Design review: a minibinder for thioredoxin

The target is thioredoxin from Eubacteriales.

Target sequence: MIVQQLFESGMSFEVFAPNDHDVNMEKLLKIYEQIQLDEEFINKIKFIHKNIYILVFAELWCPDCIINLPAIKKISEVNPNITFRILPRDGYEQYMEPYKIGGKPKIPTCVIFNDKFEEIGAFIEYPKILRDIVNKGNQVEVIVAKRKYHKGEYVVDTIKEIFDLIMKAI

Starting binder sequence: SSLDKFTLAELRRALRYYLRIRKRARRYAEEYARDASGDDDADAEDYAESARNMRRYFRSLRRRIYRLRRELRRRRA

Every structure and outcome here reflects a computational prediction of the interface, and none was measured in a laboratory.

Y18K + R67H underperformed the starting design in silico. Binder Tyr18, in the first helix, had hydrogen bonded to the backbone of target Val15 and Phe16, which lysine only grazed. Position 67 gave up a faint contact with target Asp20. The lost tyrosine bonds were the likelier cost, though the mutations were not separated.

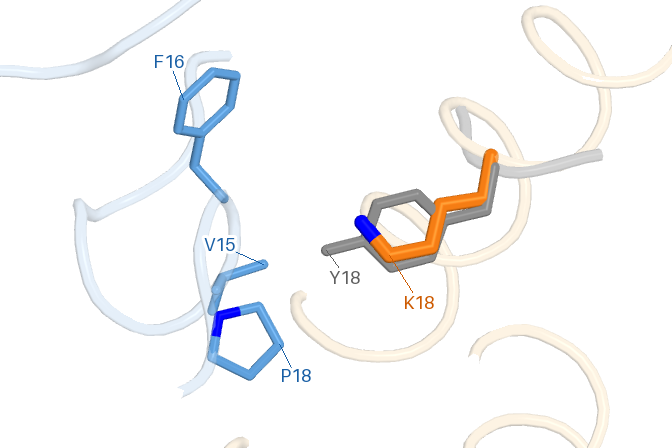
Y18K beside target Val15, Phe16 and Pro18, with the old side chain in gray, the new one in orange and target residues in blue. Dashes in these pictures mark polar contacts in a single prediction; the discussion ignores those that don't recur across predictions.

D41N + N53D outperformed the starting design in silico and became the incumbent. In the binder's connecting loop, Asp41 had made no lasting contact, whereas the neutral Asn41 rested against target Gln139 and Val142. In the second helix, position 53 traded hydrogen bonds with target Asn24 and Trp61 for contact with Val23. Binder Glu31 also gained a salt bridge to target Arg89. Neither mutation could be credited alone.

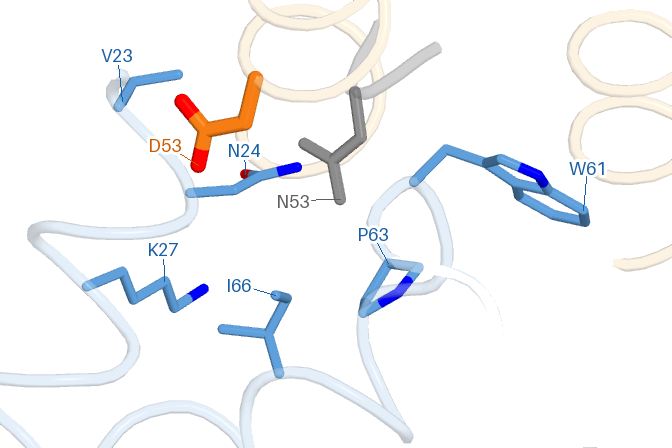
N53D with target Val23, Asn24, Lys27 and Trp61.

Y28R + A42Y underperformed the incumbent in silico by a wide margin, and the binder could not be placed reliably. Binder Tyr28 had lain against target Trp61 while hydrogen bonding to Asp90, a double role well suited to a ring bearing a hydroxyl. Arginine may have failed to fill it, or a bulky tyrosine may have disturbed the loop at position 42, where alanine had made no stable contact.

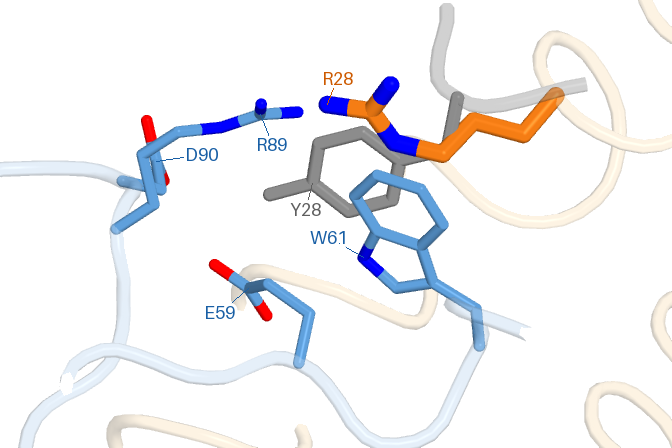
Y28R with target Trp61, Arg89 and Asp90.

E31Q, on its own, underperformed in silico. Binder Glu31 had formed a salt bridge with target Arg89, while glutamine found no lasting partner. Because the two side chains are nearly the same size, the negative charge was probably what mattered.

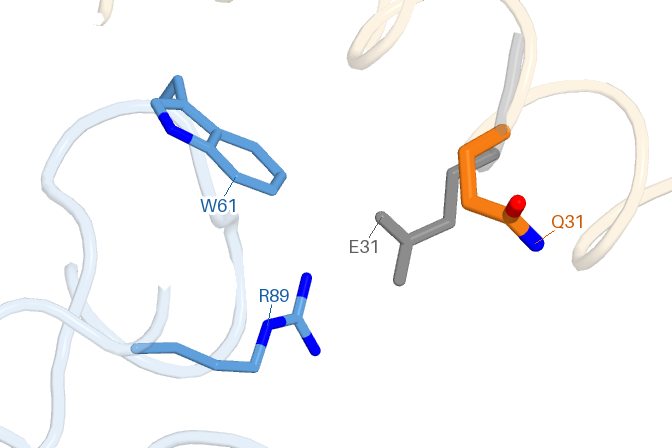
E31Q near target Trp61 and Arg89.

With E10K + Y18F, the mutant severely underperformed in silico and had no dependable binding mode. Binder Glu10 had leaned on target Val15, and Tyr18 had contacted target Pro18 while bonding to the backbone of Val15 and Phe16. Phenylalanine keeps the ring but lacks the hydroxyl. Together with Y18K, this suggested that the hydroxyl mattered, although the charge reversal at position 10 could also have been responsible.

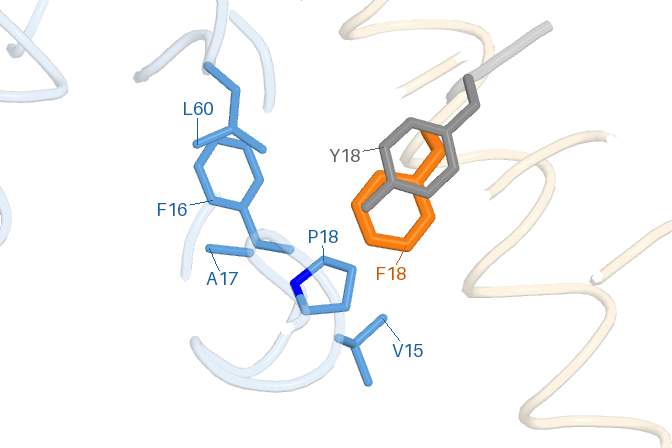
Y18F, laid onto the earlier design's pose, with target Val15, Phe16 and Pro18.

I21V outperformed the incumbent in silico and replaced it. At this position in the binder's first helix, isoleucine and the smaller valine both just brushed target Glu59 and Trp61, so the contacts did not explain the gain.

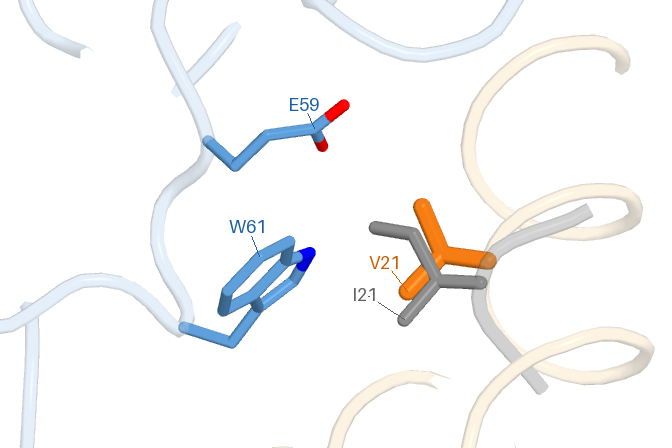
I21V next to target Glu59 and Trp61.

Next, L3I + R13Q + S50Q outperformed the incumbent in silico, and all three mutations were carried forward. Binder Gln50 kept serine's contact with target Pro63 and, being longer, also reached His150 and hydrogen bonded to Lys27. Binder Gln13 retained arginine's backbone bond to target Ser9 and its contact with Met11, but lost a bond to Tyr92. It also removed a positive charge that had sat near target Arg85 in the starting design. Binder Ile3 only skimmed target Pro18 and Asp20. Added reach and reduced repulsion were both plausible reasons, but neither was isolated.

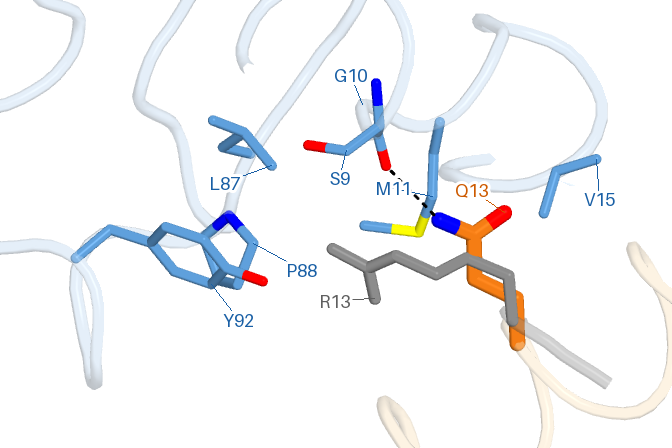
R13Q with target Ser9, Met11 and Tyr92.

S60A matched the incumbent in silico and was not kept. Serine and alanine at this site in the binder's second helix each made only glancing contact with target Asp22, so the hydroxyl appeared dispensable.

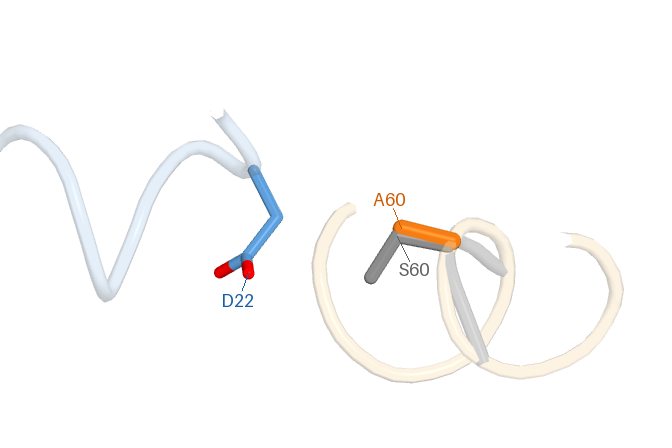
S60A beside target Asp22.

For A14G + R20H + R56L, the result in silico was about even, and the incumbent stayed. Binder His20 remained against target Asp90 without arginine's salt bridge or backbone hydrogen bond. Binder Leu56 covered target Val23 as arginine had, and position 14 still only grazed target Val15. The Arg20 bridge seemed expendable, perhaps because binder Arg24 also paired with Asp90, though offsetting effects were possible.

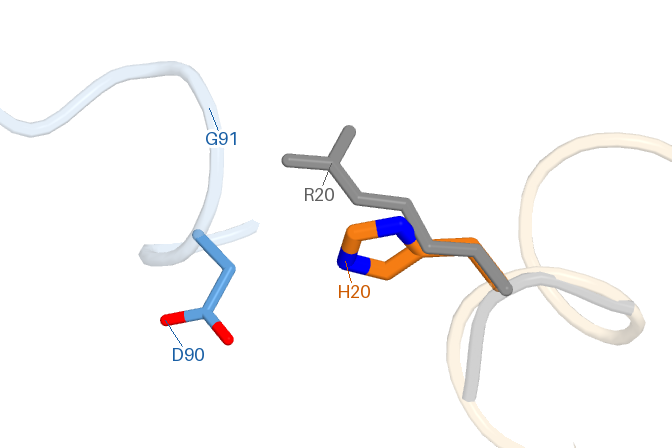
R20H with target Asp90 and Gly91.

D40P + Y57H performed on a par with the incumbent in silico and was set aside. Proline at loop position 40 lost a backbone hydrogen bond to target Gln139. Binder His57 kept tyrosine's contacts with target Asp22, Asn24, Leu60 and Trp61 and added a hydrogen bond to Asp22, while binder Arg64 loosened its hold on target Pro18 and Asp20. These gains and losses may have balanced.

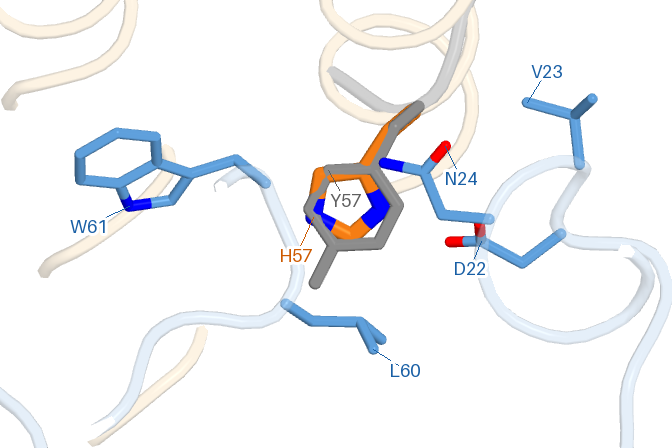
Y57H among target Asp22, Asn24, Leu60 and Trp61.

In silico, D53P + S60A underperformed. Binder Asp53 had sat against target Val23, whereas proline merely brushed Asn24, and binder Arg64 again lost contacts. Position 60 remained marginal. Since S60A alone had been neutral, the proline was the probable cause: it lacks a backbone amide hydrogen and tends to distort the middle of a helix.

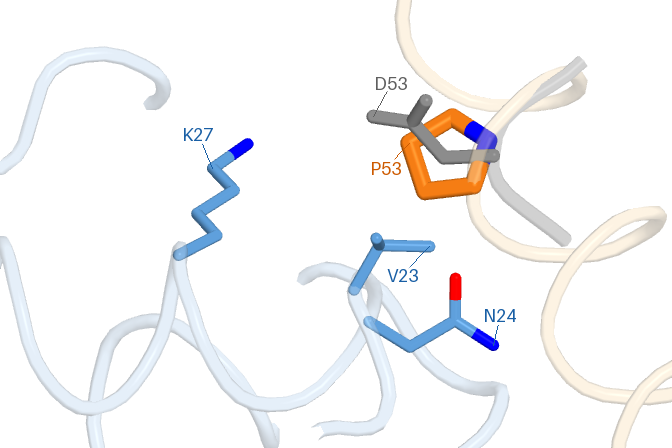
D53P near target Val23, Asn24 and Lys27.

N41P + D46E + R64E also underperformed in silico. Binder Arg64 had formed salt bridges with target Asp20 and Asp22 and bonded to the backbone of Pro18. Glutamate brought a like charge to this acidic loop and touched only Asn19. Binder Pro41 lost target Gln139 and Val142, and binder Glu46 stayed against target His150 without aspartate's hydrogen bond. Repulsion at position 64 was a reasonable suspect, but every mutation had removed something.

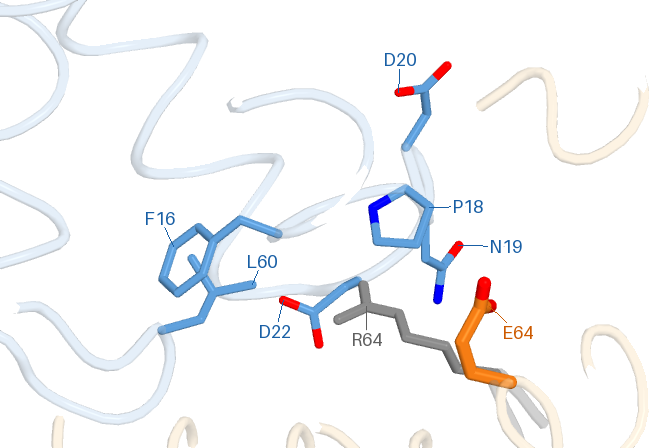
R64E with target Pro18, Asn19, Asp20 and Asp22.

The mutant F6N + N41Y underperformed the incumbent in silico. Phe6, near the binder's N terminus, had covered target Glu14 and Val15, and the smaller, polar asparagine held neither. Binder Tyr41 met target Gln139 and Val142 just as asparagine had. The contacts thus pointed toward the loss of Phe6, without clearing the tyrosine.

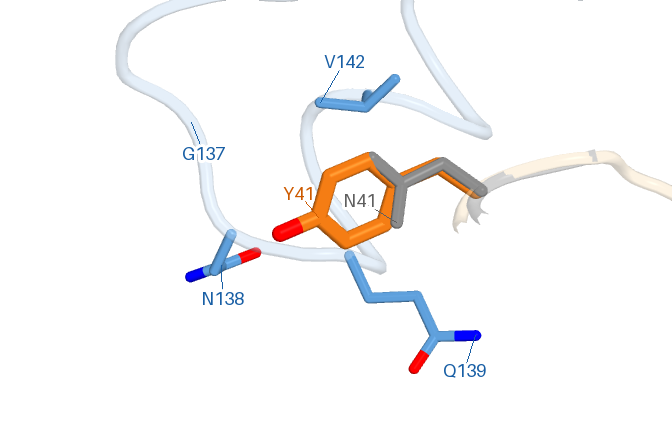
N41Y beside target Gln139 and Val142.

Y57H alone was level with the incumbent in silico and was not adopted. Histidine again preserved the binder's contacts with target Asp22, Asn24, Leu60 and Trp61 and bonded to Asp22, while binder Arg64 slipped from target Pro18 and Asp20. Either ring seemed adequate here, and the result implied that D40P had been roughly neutral too.

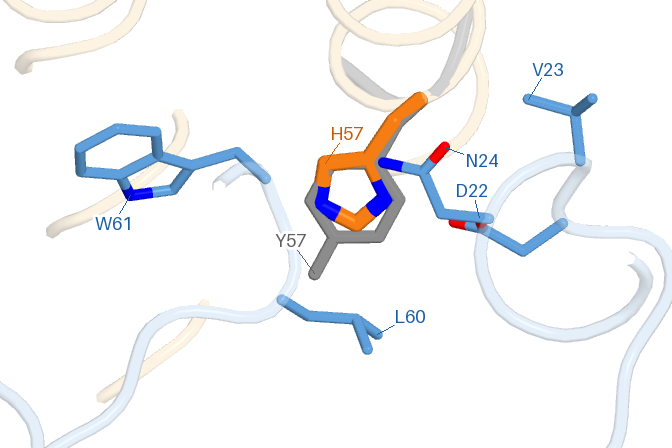
Y57H with target Asp22, Val23, Leu60 and Trp61.

E31D + D43G + S60M underperformed heavily in silico. Binder Asp31 kept the charge but lost the bridge to target Arg89, presumably because it was too short. Glycine at loop position 43 removed a salt bridge to target Arg147 and contact with Ile143, and the neighbouring binder residues 40 and 41 lost contacts with target Gln139. Binder Met60 gained contact with target Asp22. The Glu31 loss echoed E31Q, and the weakened loop may have deepened it.

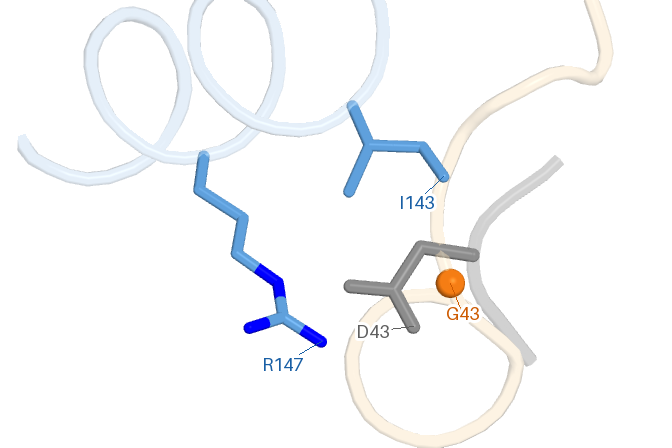
D43G near target Ile143 and Arg147.

The best design carried L3I + R13Q + I21V + D41N + S50Q + N53D. It far outperformed the starting design in silico, and its interface was predicted with confidence.

Final binder sequence: SSIDKFTLAELRQALRYYLRVRKRARRYAEEYARDASGDDNADAEDYAEQARDMRRYFRSLRRRIYRLRRELRRRRA

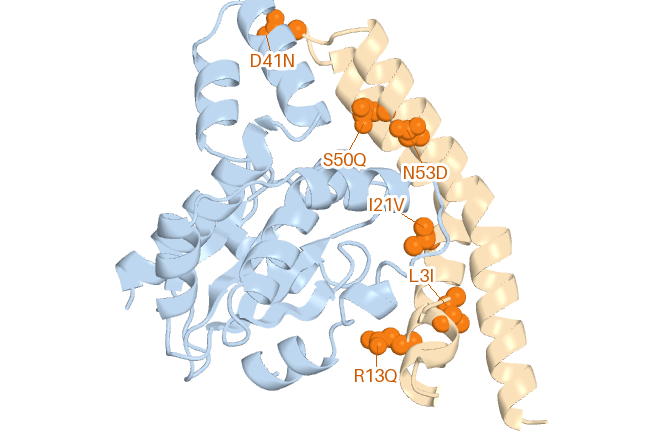
The final complex, with the target in pale blue, the binder in pale orange and side chains that differ from the start as orange spheres.

Along the binder's first helix, the predictions favored glutamate at 31, with both the charge and the length to pair with target Arg89, and valine over isoleucine at 21. Combined mutations gave less direct support for tyrosine at 18 to bond to the target backbone at Phe16, tyrosine at 28 to span target Trp61 and Asp90, and a large nonpolar residue at 6 over target Val15. Binder Tyr17, bonded to target Glu59, and binder Met54 and Phe58, against target Trp61, were also part of the interface but went untested.

Elsewhere, the favored design placed acidic binder residues 39 and 43 opposite target Lys146 and Arg147, asparagine at 41 against target Gln139 and Val142, and glutamine at 50 within reach of target Lys27 and His150. It set a ring at 57, where histidine served as well as tyrosine, against target Leu60 and Trp61, and arginine at 64 against target Asp20 and Asp22. Binder positions 14, 20, 40 and 56 appeared tolerant, and 60 accepted alanine. The predictions argued against proline at 53, an acid at 64, and removing the side chains at 6, 18, 28, 31 or 43, although only position 31 among these was tested alone.